Side-chain variants of a minibinder against a YgjP-like protein

An arginine on a helix of the target lies at the heart of this binding site, where aromatic, aliphatic and acidic binder residues converge on it. The target is a YgjP-like metallopeptidase domain-containing protein from Planctomycetia. All structures here are models, and all effects on binding are computed from them rather than measured.

Target sequence: MSVVTTIENGQPDGGYLLKYGRLDIPFKIEFQPRSQLTIHVHPEMRLEVLAPEHRSREAVLNRVEAKSAWIAKQWRYFERYQPTQPAREYNSGETHRYLGRQYRLRVTKSSEHSAKLSGKFLHVGQSDTSDHDATKKLVIDWYRQHADATFARRLALCLPKCRSLKLKSPPKISIRQMTRRWGSCTKAGNITLNLDLIRVPIHCIDYVIIHELCHLKIHDHSPKFYRTLTRILPDWETRKERLESQDWS

Starting binder: GLREYNEARHNLLMRYLKLNDPDLYRLLKAYYRSFRRGEVSDEEMARAIDRSLAFADELEDVLTADDDGSPAGERRRREVLERSRRFGEALNQ

The two are predicted to dock like this:
């Protein structure tokens, strides 16, 4: 079945609207000193079109229209996986998870800038309690420090369980804020863990770590990968289900 | 082998201890130097790492306890840290 595809101009900001079936995808054309046209669909639901300066606007629009099915496929993929909970505002009383438990943010005036988990609160001391950007930085720094320490500890506990993988050297672990996955593994043996993984229960953290360790030897999700994972962590499916059962942010 | 696991796990554990247990950090660092010099066996080093990770689990339990930030919670944390420090000192005798 063919899909009705058009491009509308005349948007208020001088941009365009790719209409593909029921999808309306806004974009602008950015002309730059480059040799090739680039069409990129970003995970934050943004269509980027970078065009060579020598190309006509019409030629660029024709190319975008010709790629519309691919654009729509990427767009629908990212739309499905957008976060559904409100963005964090870093106000007092806001709920933040740590290792599967809920803590409320408590921001108080203090001459010293600090963050500390105590009782049912994540306490933030700072000089201007209305400065939410300063609060955000203190909270993120606290999470990064504790993620670094905790992921290192959990990897140290997980490595003996993975002796059958016969790893020649320890993997390097990096921590990044990720939007689509809990972790990744490169062919070079570098493991990246999502910062938000610090918010989930420890047994889920262990599952992600062991999953990525298995990728050091088996680079796909073949039956061999799952046999290996099952041998090392027999209850991995339960841990995966727990990880996916709710939004842990 | 066990030596490679000891080296990897030590480096990882040191990242945790620097933040959460500075006294054991210094003491395990000294013990690791003895391990590198061949004065501590692979099995001895593995046991030291395992015990240090057990103290780390105790600290996490205190941190996440539902104690409302009470003096009792802080006392429990100090007690775990004192026991881990004594363990580290014993390693270096």
């Amino acid at each position: 079945m063919s899909v009705v595809t058009t491009i509308e101009n005349g948007q208020p900001d001088g941009g365009y609207l790719l209409k593909y079936g029921r999808l309306d995808i806004p974009f602008k054309i950015e002309f730059q000193p480059r040799s090739q046209l680039t069409i990129h669909v970003h995970p934050e639901m943004r269509l980027e079109v970078l065009a060579p300066e020598h190309r006509s606007r019409e030629a660029v629009l024709n190319r975008v229209e010709a790629k519309s099915a691919w654009i729509a496929k990427q767009w629908r993929y990212f739309e499905r996986y957008q976060p559904t909970q409100p963005a964090r505002e870093y106000n007092s009383g806001e709920t933040h998870r740590y290792l599967g438990r809920q803590y409320r943010l408590r921001v108080t005036k203090s001459s010293e800038h600090s963050a500390k988990l105590s009782g049912k609160f994540l306490h933030v001391g700072q000089s201007d309690t209305s400065d939410h950007d300063a609060t955000k930085k203190l909270v993120i720094d606290w999470y990064r420090q504790h993620a670094d320490a905790t992921f290192a500890r959990r990897l140290a506990l997980c490595l003996p369980k993975c002796r059958s993988l016969k790893l020649k050297s320890p993997p390097k672990i990096s921590i990044r804020q990720m939007t689509r996955r809990w972790g990744s593994c490169t062919k070079a043996g570098n493991i990246t863990l999502n910062l938000d993984l610090i918010r989930v229960p420890i047994h889920c953290i262990d599952y992600v770590i062991i999953h990525e360790l298995c990728h050091l030897k088996i680079h796909d999700h073949s039956p061999k990968f799952y046999r290996t994972l099952t041998r090392i962590l027999p209850d991995w499916e339960t841990r995966k289900e727990r990880l996916e059962s709710q939004d842990w942010s | 082998g066990l030596r490679e696991y000891n080296e990897a796990r030590h480096n990882l554990l040191m990242r945790y201890l620097k933040l959460n247990d500075p006294d054991l950090y210094r003491l395990l660092k000294a013990y690791y130097r003895s391990f590198r010099r061949g004065e501590v066996s692979d099995e001895e080093m593995a046991r030291a790492i395992d015990r240090s990770l057990a103290f780390a689990d105790e600290l996490e339990d205190v941190l996440t306890a539902d104690d409302d930030g009470s003096p009792a919670g802080e006392r429990r944390r100090r007690e775990v840290l004192e026991r881990s420090r004594r363990f580290g000192e014993a390693l270096n005798q």

The arginine is target R153. Binder helix 1 runs along the target from Q145 to P160, while helix 3 crosses from R153 to the strand residues Y98 and R101. Each mutant alters the binder and is compared with the parent sequence, the best design up to that point.

The first change, D68->S, sends computed binding sharply up. In the loop after helix 3, the aspartate only grazes target K120, whereas the serine forms a backbone-to-backbone hydrogen bond with target G119. Binder D66 also settles against K120, although L63 leaves target L117. Since the new bond uses the main chain, serine probably helps through the shape it allows the loop. This mutant becomes the parent sequence.

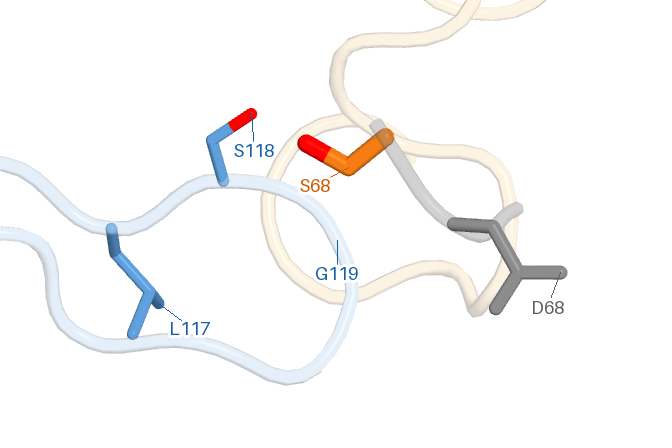
D68->S near target L117, S118 and G119, with the old binder laid onto the new pose (old side chain gray, new one orange, target residues blue). In every panel, a dashed line is a polar contact in that particular model; the discussion ignores those that don't recur across predictions.

Combining A56->R and D57->L in helix 3 is predicted to be severely damaging. In the parent, A56 rests against target R153, and D57 forms salt bridges with R153 and R154. The mutant cannot be placed reliably, plausibly because it removes an acid and adds positive charge beside these arginines.

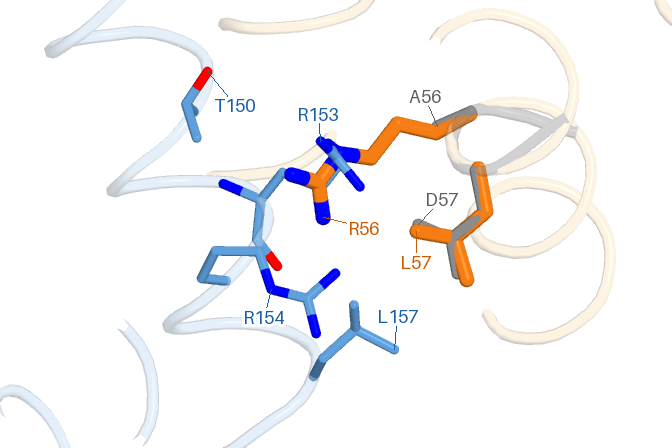
A56->R and D57->L overlaid on the parent's pose, near target R153, R154 and L157.

With R9->M, R15->K and Y16->E in helix 1, computed binding falls steeply, and no convincing complex emerges. The parent's R9 hydrogen-bonds to the backbone of target A156, R15 lies against A152, and Y16 covers A149 and R153. A methionine side chain cannot donate that hydrogen bond, but any of the changes could be responsible.

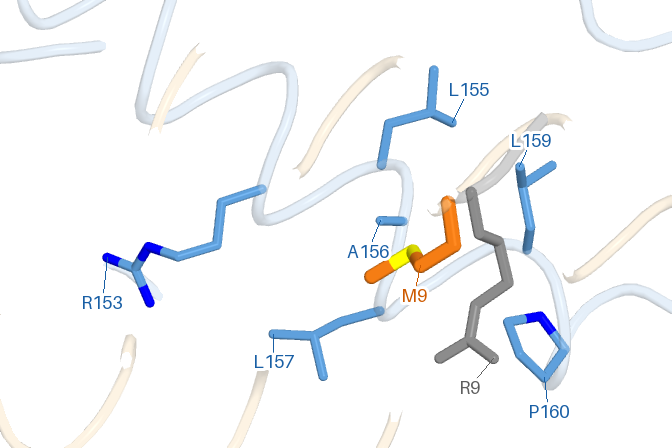
R9->M overlaid on the parent's pose, near target A156, L159 and P160.

The mutant carrying L12->F and T64->V is expected to be a much weaker binder. L12, in helix 1, normally nestles among target A152, L155 and A156. T64, at the end of helix 3, touches target Y98 and makes a backbone hydrogen bond to R101. A ring may be too bulky for the leucine's place, though there is no dependable model of the mutant complex to show this.

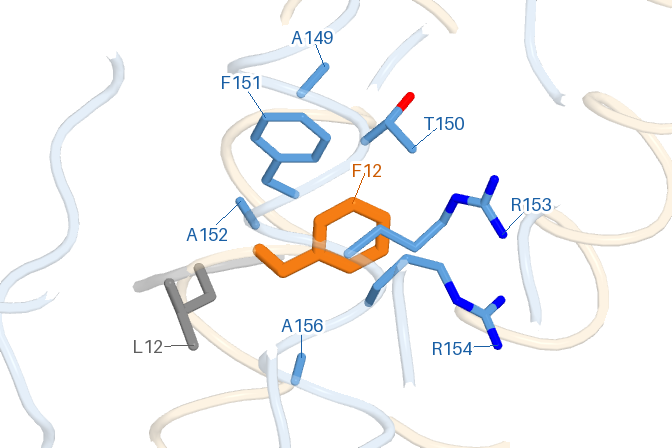
L12->F overlaid on the parent's pose, near target A152, R153 and A156.

On its own, Y5->I lowers computed binding greatly. The tyrosine, early in helix 1, leans on target L159 and R163, whereas the isoleucine finds no lasting contact and the binder shifts position. A shorter, branched side chain seems unable to reach this edge of the site.

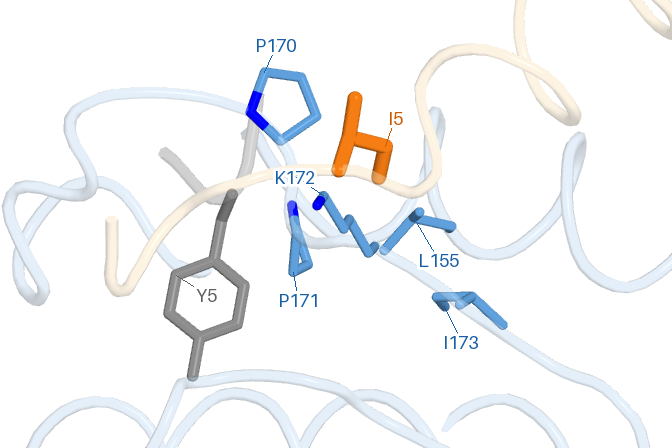
Y5->I near target L155, P170 and I173, with the old binder laid onto the new pose.

D57->P is predicted to be highly damaging, and leaves the binding mode uncertain. Proline cannot keep the salt bridges to target R153 and R154, and it probably distorts helix 3 as well.

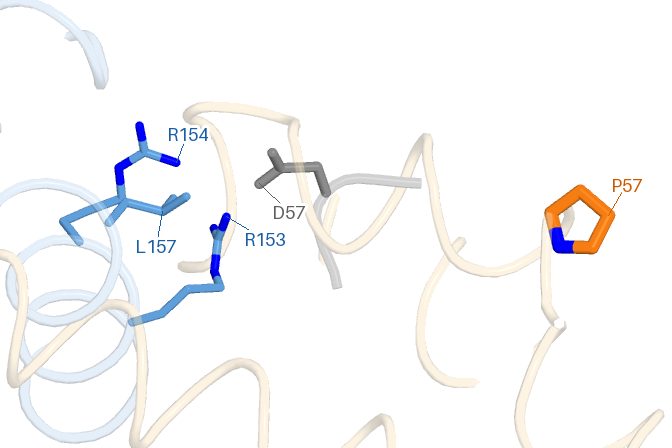
D57->P overlaid on the parent's pose, near target R153, R154 and L157.

When Y16->L, A65->L and S68->M are made together, computed binding goes far down. These changes replace the ring over target A149 and R153, enlarge a loop residue that skims target R101 and G119, and remove the serine bonded to G119. The mutant has no well-defined placement, so the contacts cannot apportion the loss.

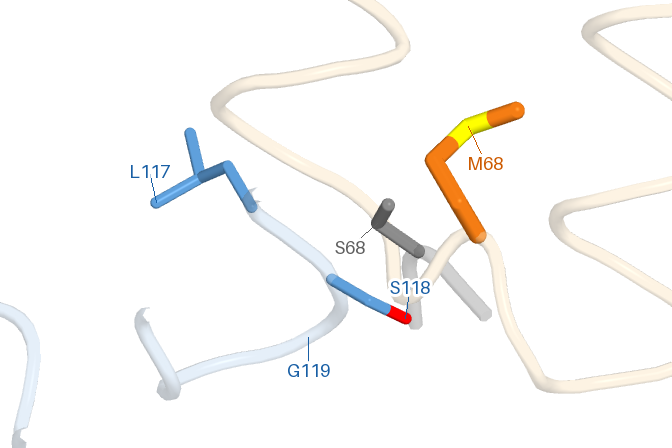
S68->M overlaid on the parent's pose, near target L117, S118 and G119.

L12->F, L19->K and L53->K jointly give what is expected to be a far weaker binder, again without a trustworthy bound model. In the parent, L19 follows helix 1 and meets target Q145 and H146, while L53 in helix 3 lies against target R153, A156 and L157. Besides any crowding from F12, lysine at 53 would put positive charge into a largely nonpolar contact beside an arginine.

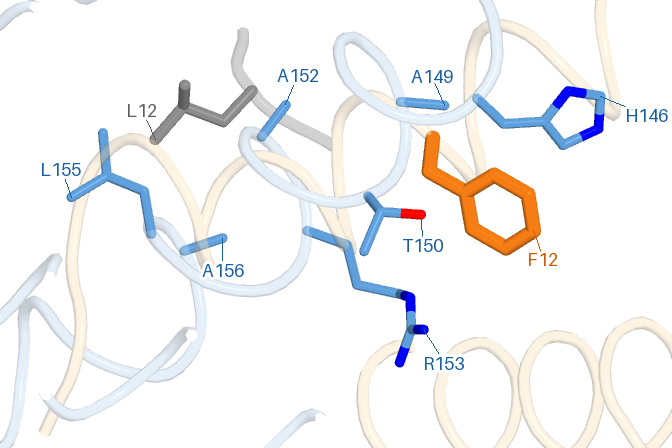
L12->F overlaid on the parent's pose, near target A152, L155 and A156.

The set Y5->F, E60->Q and T64->G is predicted to be advantageous. F5 keeps the contact with target L159 but not R163. In helix 3, E60 hydrogen-bonds to target Y98 and touches L99, whereas Q60 lies against I202. G64 gives up the threonine's packing with Y98 yet retains the backbone bond to R101, and binder D66 gains a salt bridge to target K120. Glycine may let the neighbouring loop adjust, but no change can be credited alone. All three pass into the parent sequence.

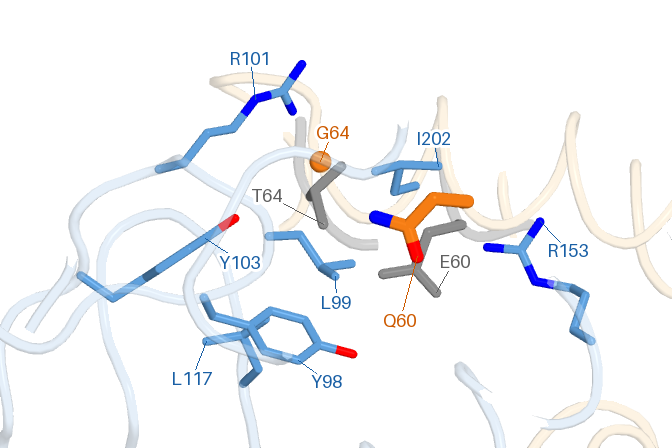
E60->Q and T64->G, with target Y98, L99, R101 and I202.

Introducing R9->P and Q60->F causes a large drop in computed binding, and the complex can no longer be modelled with confidence. Proline forfeits the arginine's hydrogen bond to target A156 and may bend helix 1. The effect of replacing the glutamine beside target I202 cannot be separated from this.

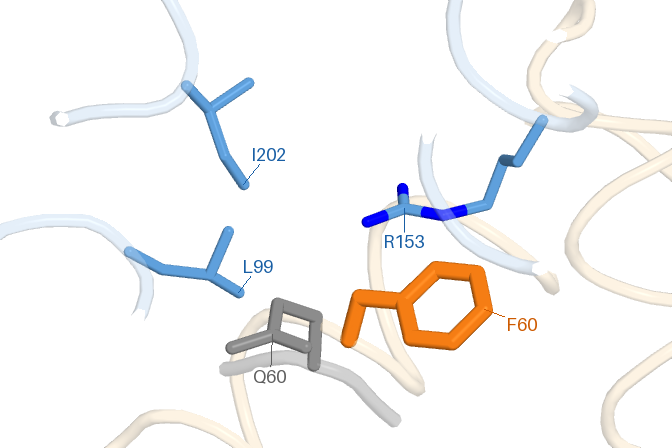
Q60->F overlaid on the parent's pose, near target L99, R153 and I202.

The mutant with F5->E and Y16->A is expected to be a stronger binder. Where F5 touches target L159, E5 lies along P160 and R163 and forms a salt bridge with the latter. A16 still meets target R153 but no longer reaches A149. Binder R9 picks up target L159 and Q60 contacts L99 and R153, while D66 loses its salt bridge. The new charge pair is a reasonable explanation, although neither change is tested alone. Both are carried forward.

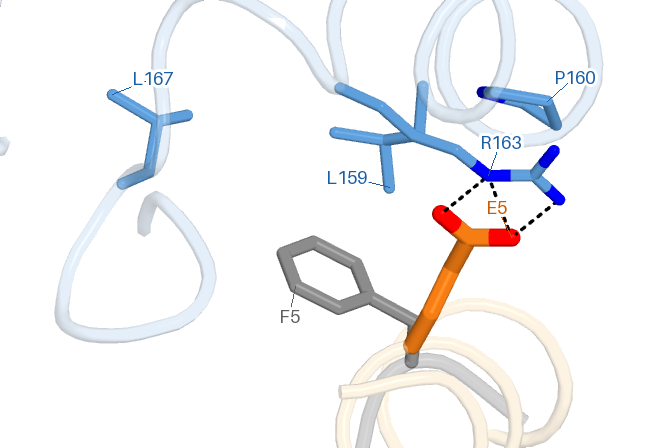
F5->E, with target L159, P160 and R163.

Together, L19->S, L53->F and G64->V are predicted to be very damaging. S19 trades the leucine's packing for a hydrogen bond to target Q145, F53 misses target L157, and V64 adds packing against target Y98 and R101. Other contacts appear, including the D66 salt bridge, but S68 loses its bond to target G119 and R9 leaves L159. The losses apparently outweigh the gains.

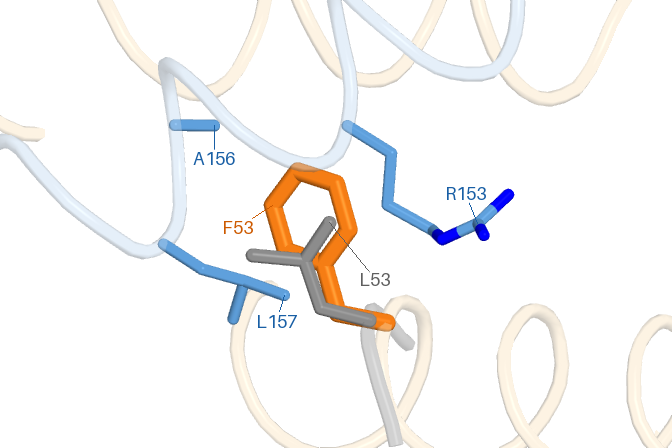
L53->F, with target R153, A156 and L157.

The single change A16->L takes computed binding far down. Leucine touches target A149 as well as R153, while binder R15 loses its hold on target A152. These contacts do not readily explain so large an effect, and neither does size alone, since earlier parents accommodate tyrosine here.

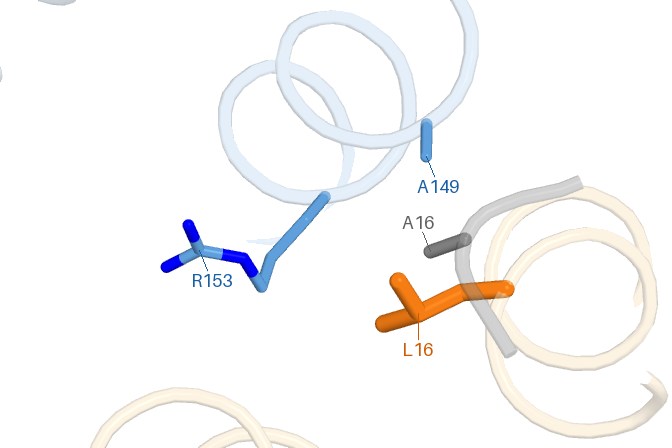
A16->L, with target A149 and R153.

Pairing L2->F with L12->V is expected to yield a much weaker binder, whose position on the target is unresolved. L2, at the start of helix 1, only brushes target R163, so the likelier cause is valine falling short of the surface that L12 covers on target A152, L155 and A156.

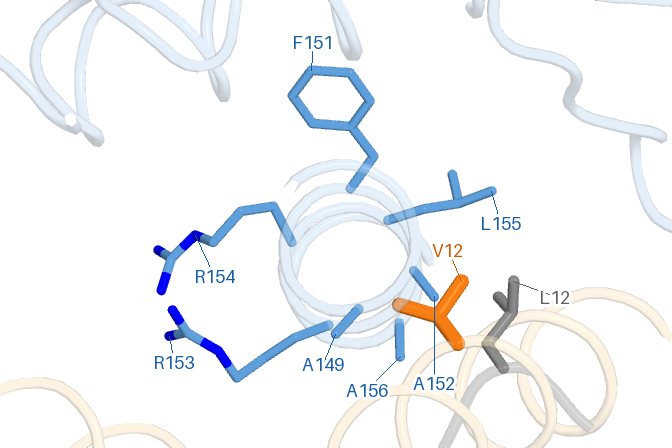
L12->V overlaid on the parent's pose, near target A152, L155 and A156.

The best design overall therefore carries Y5->E, Y16->A, E60->Q, T64->G and D68->S. Its interface is modelled with confidence, and it is predicted to bind far better than the starting binder.

Final sequence: GLREENEARHNLLMRALKLNDPDLYRLLKAYYRSFRRGEVSDEEMARAIDRSLAFADELQDVLGADDSGSPAGERRRREVLERSRRFGEALNQ

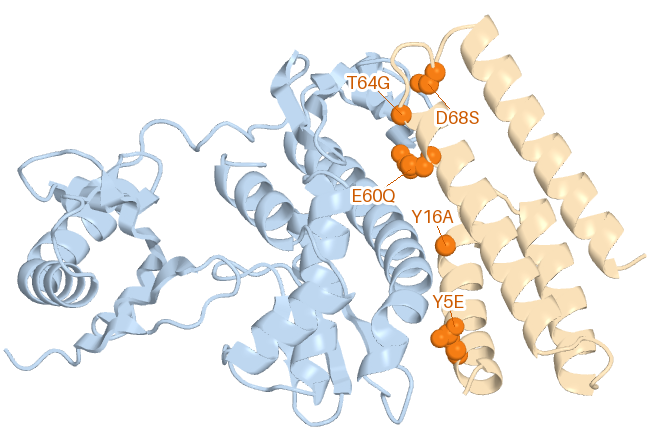
The whole final complex, with the target pale blue, the binder pale orange and side chains that differ from the start as orange spheres.

The predictions favor a binder that answers the target helix's charges and covers its nonpolar face. Acids at binder positions 57 and 5 pair with target R153 and R154, and with R163, respectively. Binder R15 pairs with target D148, and R9 bonds to the backbone of A156. Leucines at binder positions 12, 19 and 53 supply the packing, though their replacements are tested only alongside other changes. Alanine is preferred to leucine at 16, and glutamine suits 60. Small residues, glycine at 64 and serine at 68, go with backbone hydrogen bonds to target R101, Y103 and G119. The predictions argue against proline within the contact helices, isoleucine at 5, larger or smaller substitutes for L12, and added positive charge beside target R153.